The target is a DUF1292 domain-containing protein from Peptoniphilaceae.

Target sequence: MQRQLFYDEDGNAVEFIVKAKFSINEIDYVAMVPVDDIEPLVYILKIDLDDNGNEILLGIDDDELEEAIEVYEELIKDKLQ

Starting antibody Fv, numbered sequentially along each chain: VH: EVQLVESGGGLVQPGRSLRLSCAASGFTFSDYRMNWVRQAPGKGLEWVSGINKDGTRTSYADSVQGRFTISRDNGKNSLYLQMNSLRAEDTALYFCAKNEFTILFTGGLDVWGQGTMVTVSS VL: QSELTQPRSVSGSPGQSVTISCTGSSSFNPRFNIFHWYQQHPGKAPKLLISGNNNRQSGVPDRFSGSKSGNTASLTISGLQAEDEADYYCQSRNYKKKARVFGTGTDVTVL

Predicted complex (target, then binder):
Amino acid sequence: MQRQLFYDEDGNAVEFIVKAKFSINEIDYVAMVPVDDIEPLVYILKIDLDDNGNEILLGIDDDELEEAIEVYEELIKDKLQ
Amino acid sequence: EVQLVESGGGLVQPGRSLRLSCAASGFTFSDYRMNWVRQAPGKGLEWVSGINKDGTRTSYADSVQGRFTISRDNGKNSLYLQMNSLRAEDTALYFCAKNEFTILFTGGLDVWGQGTMVTVSS
Amino acid sequence: QSELTQPRSVSGSPGQSVTISCTGSSSFNPRFNIFHWYQQHPGKAPKLLISGNNNRQSGVPDRFSGSKSGNTASLTISGLQAEDEADYYCQSRNYKKKARVFGTGTDVTVL
């Protein structure tokens, strides 16, 4: 179970479980859920690299999100079977 | 102080064009998504258009698709709305609005201008 | 046409709690939808109250709270005060239309 840590604007740590990683047109994405939610929202972010080669997560535009949701839901449907 | 100031509104005839401007100050304009939102007299809010930080991605409400064009000039800290083929139903107060910065989701509109009035009438 | 439906009006006496619902159509995805709430006094620009379903903005009193279940968001005002008399709008995005959508708006009256 992969975990990802984020800090909110107040400096509080928020822990996420990585549900999936996938690519669309050579752009990499990650789908994550907060650790503590019974009915969690799924967050999809774009994976990029900073100047030092470290992975960073970026927000995505609305049209990217619709396509990413479709890919994610197909991945999760296959896993639940 | 973070400010957005709209200009360019006025009275125009149907079928004509008008260009709105929004001058931004007090923040790094190029770091934020920007939006136009309108409100017809006595009516609710209607999102019109949005543009990402570098202007490479734009989006439009169905009601204005093909007629309106959003753009930005980050060197001038300015947002624009070109409105072509205006109709009576485009009559509204037009607000410029900034998204808050968030990583996990697209943020709400945390700073608004006071709006510029567009009236489309014969 | 709006796909986020709010009650037209809600009223309460000072000190009471009121709740405003905001319901998205089936075209909204409950696993991904995020709701924001705005307050608008007459003649003024809207003010962001709640972002990300439940995050109060700086300077917003703690009597305002937001929640979400599926495609329904709720704004609750506990301990209603006279200055809360205003119009309230929810906002979310419709990913199929690649558009942001405001709710139909709710007029809150303090009796």
């Amino acid at each position: 179970m992969q975990r990802q840590l984020f800090y909110d604007e107040d400096g509080n740590a928020v822990e996420f479980i990585v549900k999936a990683k996938f690519s669309i047109n050579e752009i990499d994405y990650v789908a994550m859920v907060p650790v503590d939610d019974i009915e969690p929202l799924v967050y999809i972010l774009k994976i990029d690299l900073d100047d030092n080669g470290n992975e960073i997560l970026l927000g995505i535009d609305d049209d990217e999100l619709e396509e990413a949701i479709e890919v994610y839901e197909e991945l999760i449907k296959d896993k639940l079977q | 102080e973070v400010q957005l100031v709209e200009s360019g509104g006025g009275l125009v005839q149907p079928g004509r064009s008008l260009r709105l401007s929004c001058a931004a100050s007090g923040f790094t304009f190029s770091d934020y998504r920007m939006n136009w939102v309108r409100q017809a007299p006595g009516k609710g809010l209607e999102w019109v258009s949005g543009i990402n930080k570098d202007g490479t991605r734009t989006s439009y409400a169905d009601s204005v698709q093909g007629r309106f064009t959003i753009s930005r000039d980050n060197g001038k800290n300015s947002l624009y709305l070109q409105m072509n083929s205006l109709r009576a139903e485009d009559t509204a107060l037009y607000f410029c609005a900034k998204n808050e910065f968030t990583i996990l989701f697209t943020g709400g509109l945390d700073v608004w201008g006071q709006g510029t009035m567009v009236t489309v009438s014969s | 046409q709006s796909e986020l439906t709010q009650p037209r009006s809600v009223s309460g006496s000072p000190g009471q709690s009121v709740t405003i619902s905001c319901t998205g159509s089936s075209s909204f995805n409950p696993r991904f939808n995020i709701f924001h709430w705005y307050q608008q006094h007459p003649g003024k620009a809207p003010k962001l109250l709640i972002s990300g379903n439940n995050n109060r903005q700086s300077g917003v009193p703690d009597r305002f709270s937001g929640s979400k279940s599926g495609n329904t968001a709720s704004l609750t005002i506990s301990g209603l005060q006279a200055e809360d008399e205003a119009d309230y709008y929810c906002q979310s995005r419709n990913y199929k239309k690649k558009a942001r959508v405001f709710g139909t708006g709710t007029d809150v009256t303090v009796l």

All structures and outcomes here are a model's predictions, and none comes from an experiment.

Problem 1. What does VH N99K + VL N33L, in CDR-H3 and CDR-L1, do to the starting design?

Solution. The pair is predicted to stabilize the complex and becomes the baseline. VH Asn99 has no steady partner, whereas the longer, positive lysine forms a salt bridge with target Asp61. VH Arg33 also gains bridges to target Asp62 and Asp63. VL residue 33 only grazes target Leu41 before and after, so added charge at the acidic patch is the likelier cause, though neither swap is tested alone.

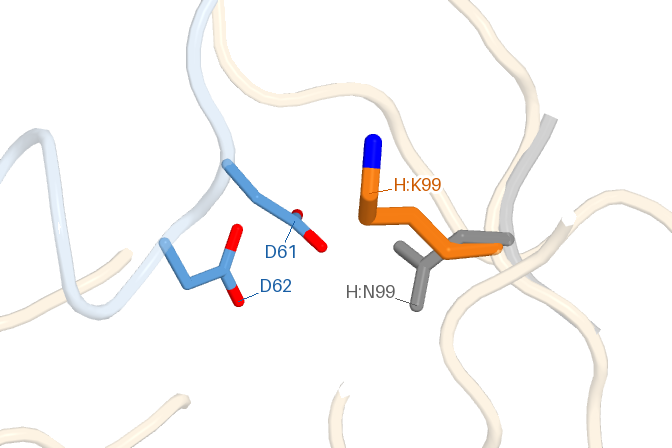
VH N99K near target Asp61 and Asp62, with the old binder laid onto the new pose: old side chain gray, new one orange, target residues blue. Dashes in these pictures mark polar contacts in a single prediction; the discussion ignores those that don't recur across predictions.

Problem 2. How does the baseline respond to VL N29R+R31W in CDR-L1?

Solution. By the model, the variant is far less likely to bind, and it is dropped. In the baseline, VL Asn29 hydrogen-bonds to target Glu73, while VL Arg31 bonds to the backbone of target Pro40 and Val42. The bulkier replacements may crowd this loop, but the variant cannot be placed reliably, so its contacts are unknown.

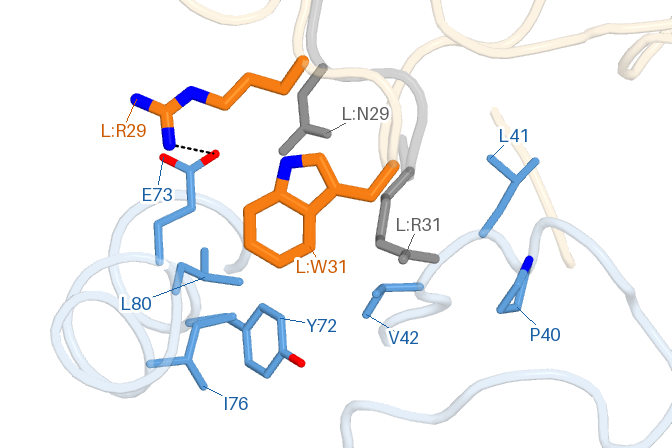
VL N29R+R31W, with target Pro40, Val42, Tyr72 and Glu73.

Problem 3. What follows from VL R31L+F32Y in the same loop?

Solution. This step is predicted to stabilize the complex, and both swaps are carried forward. VL Leu31 keeps the main-chain hydrogen bond to target Val42 and rests against Pro40 instead of bonding to it. VL Tyr32 still covers target Val42 and Ile69, gives up Ile44 and Tyr72, and hydrogen-bonds to Glu73 as VL Asn29 lets go of it. A ring tipped with a hydroxyl plausibly suits a hydrophobic patch with an acidic rim, although either swap could supply the gain.

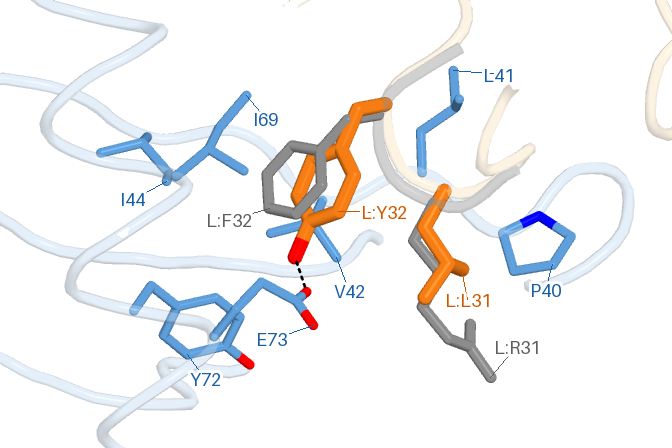
VL R31L+F32Y, with target Pro40, Val42, Ile69 and Glu73.

Problem 4. How does VL L31I+R93A, spanning CDR-L1 and CDR-L3, compare?

Solution. Predicted stability is about the same, so the baseline stays. VL Ile31 holds target Val42 but leaves Pro40. VL Ala93 loses the arginine's salt bridges to target Asp62 and Glu66. Meanwhile VH Lys99 gains a bridge to that same aspartate, which may cushion the loss.

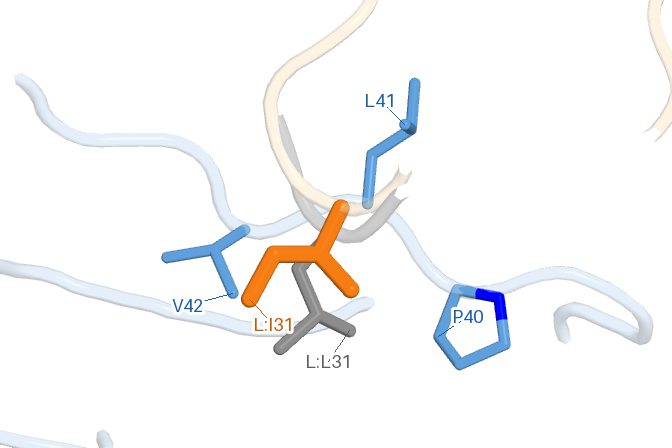
VL L31I beside target Pro40, Leu41 and Val42.

Problem 5. What happens with VH R33K + VL Y32W, in the first CDR of each chain?

Solution. The swaps are predicted to destabilize the complex greatly and are not kept. VH Arg33 pairs with target Asp61, Asp62 and Asp63, whereas lysine reaches only Asp62, perhaps because it lacks arginine's broad charged group. VL Trp32 retains the bond to target Glu73 and adds contact with Ile44 and Tyr72. The lost salt bridges are the more visible cost, but the larger ring may also contribute.

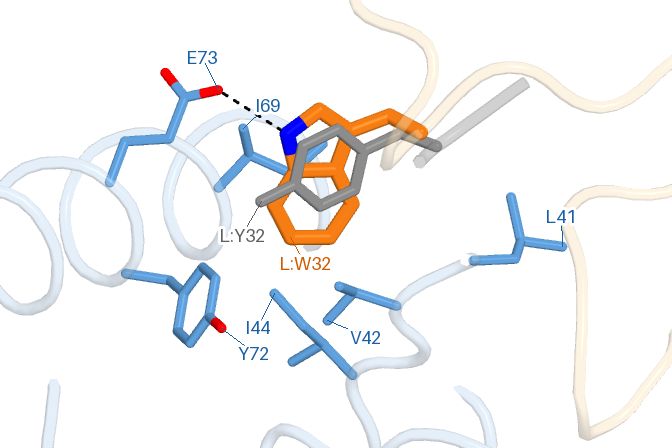
VL Y32W among target Val42, Ile44, Ile69, Tyr72 and Glu73.

Problem 6. What does VL Y32R do by itself?

Solution. Binding becomes far less likely in the model, and tyrosine stays. VL Tyr32 lies against target Val42 and Ile69 while bonding to Glu73. Arginine could in principle pair with that glutamate, yet no dependable pose emerges. A flexible, charged chain seems a poor substitute for a ring on this hydrophobic surface.

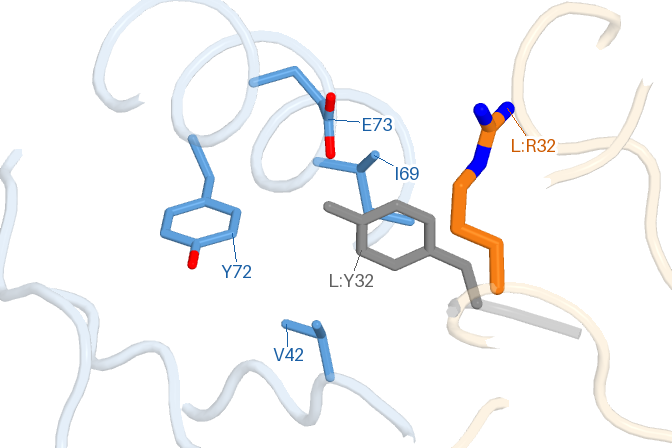
VL Y32R laid onto the earlier design's pose, with target Val42, Ile69, Tyr72 and Glu73.

Problem 7. How does a hydrophobic swap at that position, VL Y32I, fare?

Solution. It is predicted to destabilize the complex severely, leaving the baseline in place. The model finds no convincing arrangement for it. Isoleucine is shorter than tyrosine, has no flat face and cannot reproduce the hydrogen bond to target Glu73, so hydrophobicity alone appears insufficient.

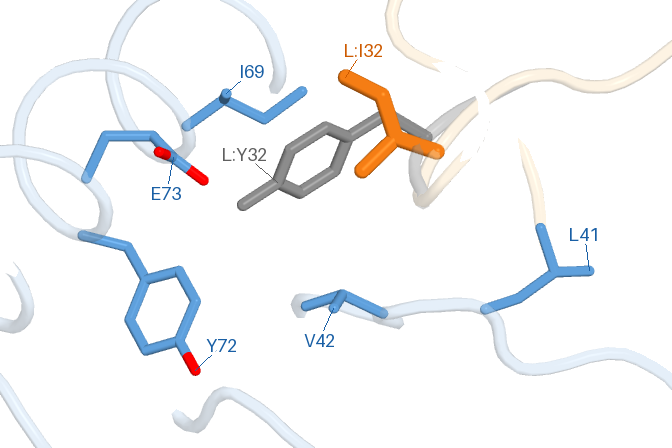
VL Y32I laid onto the earlier design's pose, near target Val42, Ile69 and Glu73.

Problem 8. What is the effect of VH F105N in CDR-H3?

Solution. The design is far more likely to bind, by the model, and becomes the baseline. VH Phe105 makes no lasting contact. Asparagine hydrogen-bonds to the backbone of target Ile60 and to Asp62, and it touches Leu65. Nearby, VH Lys99 gains a salt bridge to target Asp62, and VH Leu104 reaches target Leu45. This lone swap earns the credit, probably because a small amide can meet polar groups that a phenyl ring cannot satisfy.

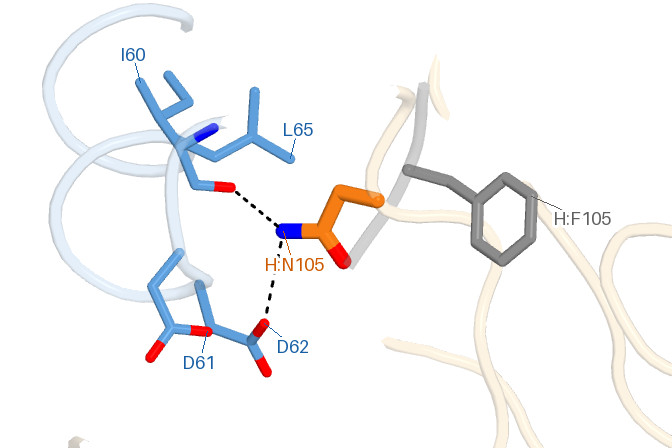
VH F105N with target Ile60, Asp61, Asp62 and Leu65.

Problem 9. What comes of placing methionine in CDR-H3 and CDR-L1, with VH F101M + VL L31M?

Solution. The predicted chance of binding hardly moves, and neither swap is adopted. VH Phe101 only brushes target Gly59, and methionine finds no steady partner there. VL Met31 loses target Pro40 but preserves the packing and main-chain bond with Val42, which may be what matters most at this position.

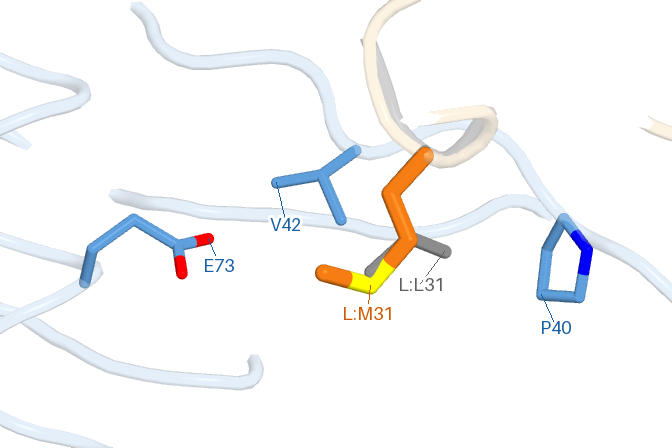
VL L31M beside target Pro40, Val42 and Glu73.

Problem 10. Where does VL Y95M, in CDR-L3, leave the design?

Solution. It is about level with the baseline in predicted stability and is not carried forward. VL Tyr95 touches target Ile69, while methionine lies along Leu65, Glu66 and Ile69 of the same helix. The wider contact brings no clear benefit, for reasons the contacts do not reveal.

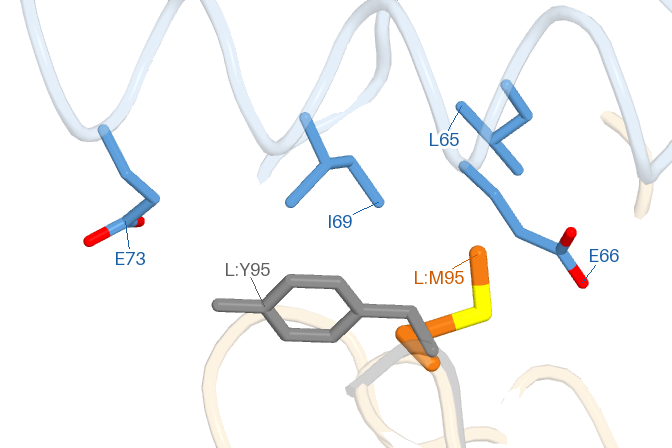
VL Y95M with target Leu65, Glu66, Ile69 and Glu73.

Problem 11. How does the model judge VH L104I + VL Y32M?

Solution. It predicts strong destabilization, so the baseline stands. VH Leu104 normally nestles against target Phe6, Tyr43 and Leu45, and VL Tyr32 against target Val42, Ile69 and Glu73. The variant has no trustworthy pose. Losing the ring and hydroxyl would fit steps 6 and 7, but the altered branching at VH 104 may matter too.

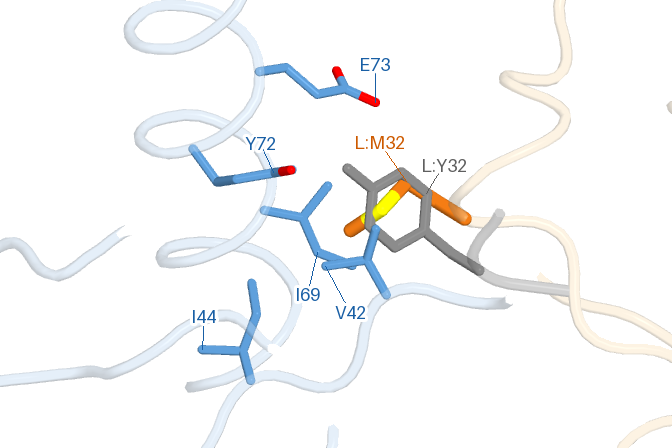
VL Y32M among target Val42, Ile44, Ile69, Tyr72 and Glu73.

Problem 12. What results from VH N52L+L104D, in CDR-H2 and CDR-H3?

Solution. This variant is much less likely to bind, by the model, and is set aside. Its placement is too uncertain to give contacts. In the baseline, VH Asn52 only skims target Asp61 and Asp63, whereas VH Leu104 sits on the target's hydrophobic strand residues. Burying an aspartate there, on an already acidic protein, is probably costly, though the swaps are not separated.

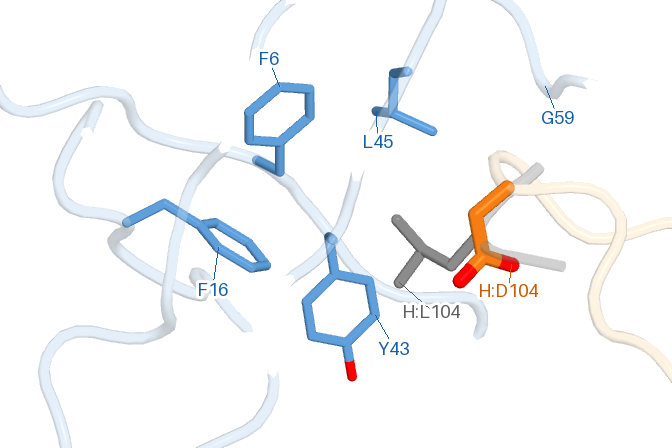
VH L104D with target Phe6, Phe16, Tyr43 and Leu45.

Problem 13. What does VL Y32A change?

Solution. A large destabilization is predicted, and tyrosine is retained. Alanine touches target Ile69 but loses Val42 and Glu73. VL Asn29 takes over the bond to that glutamate and VL Tyr95 spreads onto target Leu65 and Glu66, yet these apparently cannot replace the ring's packing.

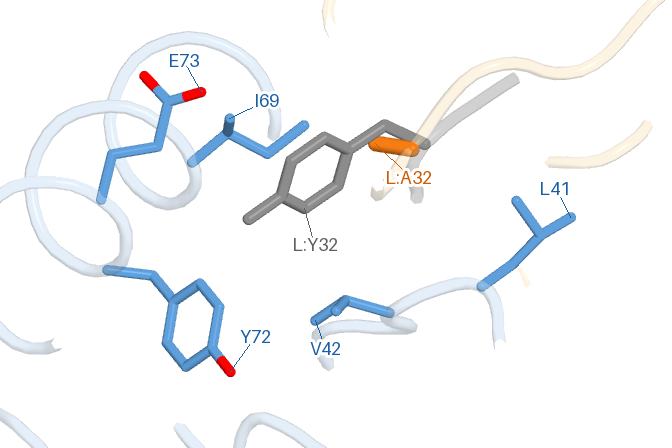
VL Y32A near target Val42, Ile69 and Glu73.

Problem 14. How does VL P30A+Y95M compare with the baseline?

Solution. The model rates the two about equally likely to bind, so the baseline is unchanged. VL Pro30, in CDR-L1, has only glancing contact with target Glu39 and Leu41, and alanine still grazes the latter. VL Met95 repeats its helix contacts from step 10. Proline's rigidity seems dispensable here.

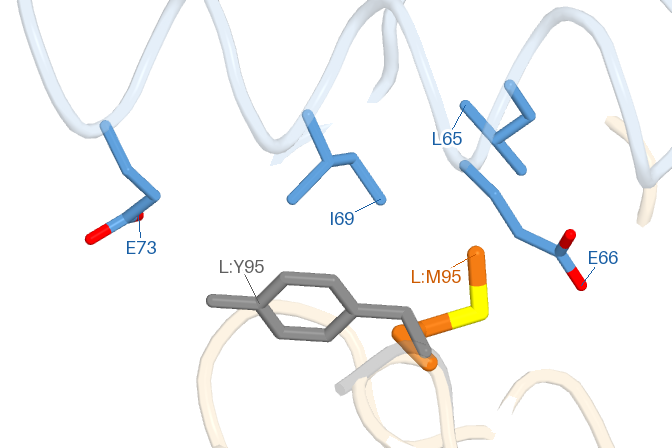
VL Y95M alongside target Leu65, Glu66, Ile69 and Glu73.

Problem 15. What does VH F101N + VL K98R do, in the third CDR of each chain?

Solution. It leaves predicted stability essentially unchanged and is not adopted. VH Asn101 gives up only a faint touch on target Gly59. VL Arg98 does what lysine does, leaning on target Glu66 and pairing with Glu70, which suggests that either positive side chain serves.

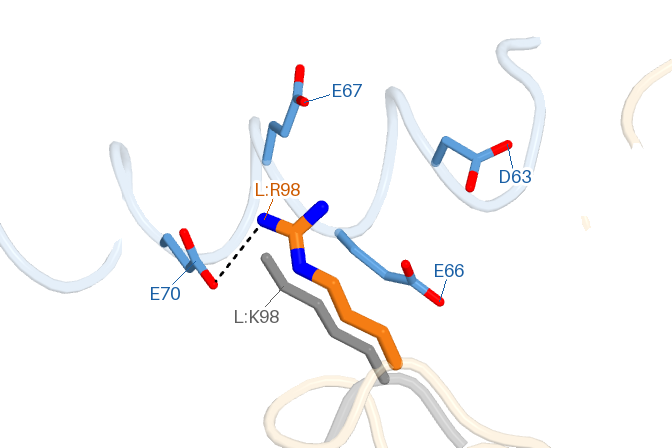
VL K98R with target Asp63, Glu66, Glu67 and Glu70.

Problem 16. What is the outcome of VH L104V + VL R93I?

Solution. The pair is predicted to destabilize the complex and is discarded. The shorter VH Val104 keeps target Tyr43 but loses Phe6 and Leu45, and neighbouring VH Asn105 loses its bond to target Ile60. VL Ile93 still touches target Asp62 but cannot form a salt bridge. Since alanine is tolerated at VL 93 in step 4, looser CDR-H3 packing is the likelier cause, though that step uses an earlier baseline.

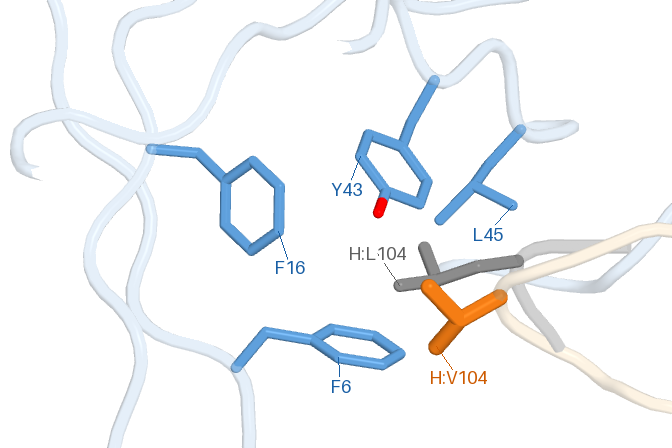
VH L104V with target Phe6, Phe16, Tyr43 and Leu45.

Problem 17. How does the design take VH I103S in CDR-H3?

Solution. Binding is modelled as about equally likely, and the baseline keeps isoleucine. VH Ile103 contacts target Phe6 and Leu45. Serine holds the first, loses the second and adds a backbone hydrogen bond to target Glu9, so a polar contact may offset the lost packing.

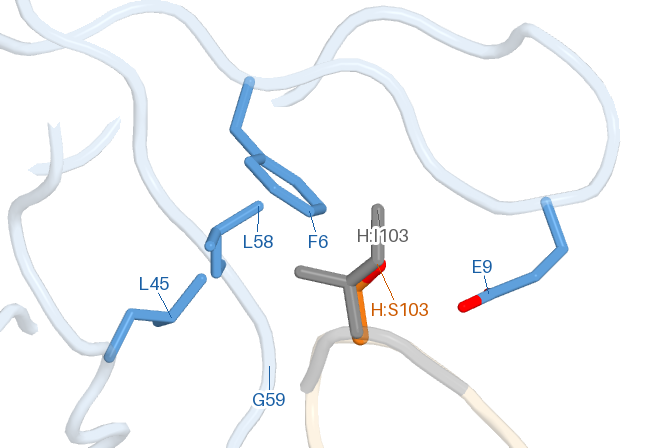
VH I103S near target Phe6, Glu9 and Leu45.

Problem 18. What follows from VH T102E + VL R93G, in CDR-H3 and CDR-L3?

Solution. By the model, binding is far less likely, and the swaps are rejected. In the baseline, VH Thr102 rests against target Glu9 and VL Arg93 pairs with target Asp62. The new glutamate may be repelled by its acidic neighbour, while glycine removes a positive charge and may loosen its loop. With no reliable structure, both explanations remain inferences.

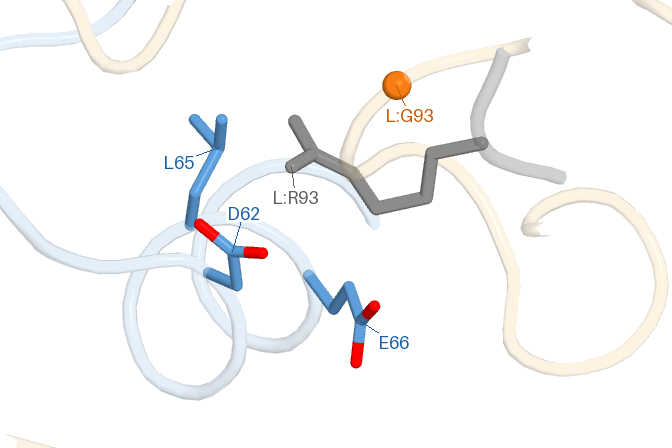
VL R93G laid onto the earlier design's pose, with target Asp62, Leu65 and Glu66.

The best design in the series is the baseline from step 8, which carries VH N99K+F105N and VL R31L+F32Y+N33L. The model places it confidently and rates it far more likely to bind than the start.

Final sequence: VH: EVQLVESGGGLVQPGRSLRLSCAASGFTFSDYRMNWVRQAPGKGLEWVSGINKDGTRTSYADSVQGRFTISRDNGKNSLYLQMNSLRAEDTALYFCAKKEFTILNTGGLDVWGQGTMVTVSS VL: QSELTQPRSVSGSPGQSVTISCTGSSSFNPLYLIFHWYQQHPGKAPKLLISGNNNRQSGVPDRFSGSKSGNTASLTISGLQAEDEADYYCQSRNYKKKARVFGTGTDVTVL

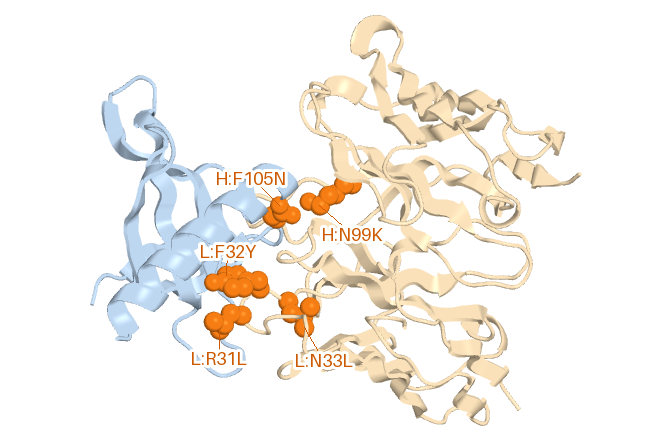
The whole final complex, with the target pale blue, the binder pale orange and side chains that differ from the start as orange spheres.

The predictions favor positive and polar side chains around target Asp61, Asp62 and Asp63: arginine at VH 33, lysine at VH 99 and, most clearly, asparagine at VH 105. VL Arg93 and VL Arg100 add salt bridges there, and either lysine or arginine at VL 98 meets target Glu70.

On the hydrophobic surfaces, they favor tyrosine at VL 32, covering target Val42 and Ile69 while bonding to Glu73. Beside it, leucine, isoleucine or methionine at VL 31 preserves the main-chain bond to target Val42. Leucine at VH 104 appears to suit target Phe6, Tyr43 and Leu45, although every replacement there comes with a second swap. VH 101, VH 103, VL 30 and VL 95 tolerate the changes tried.

The clearest thing to avoid is a non-aromatic residue at VL 32. With less certainty, because the evidence comes from paired swaps, the predictions also argue against reshaping or charging VH Leu104, replacing VH Arg33, adding bulk at VL 29 and VL 31 together, and combining an acid at VH 102 with glycine at VL 93.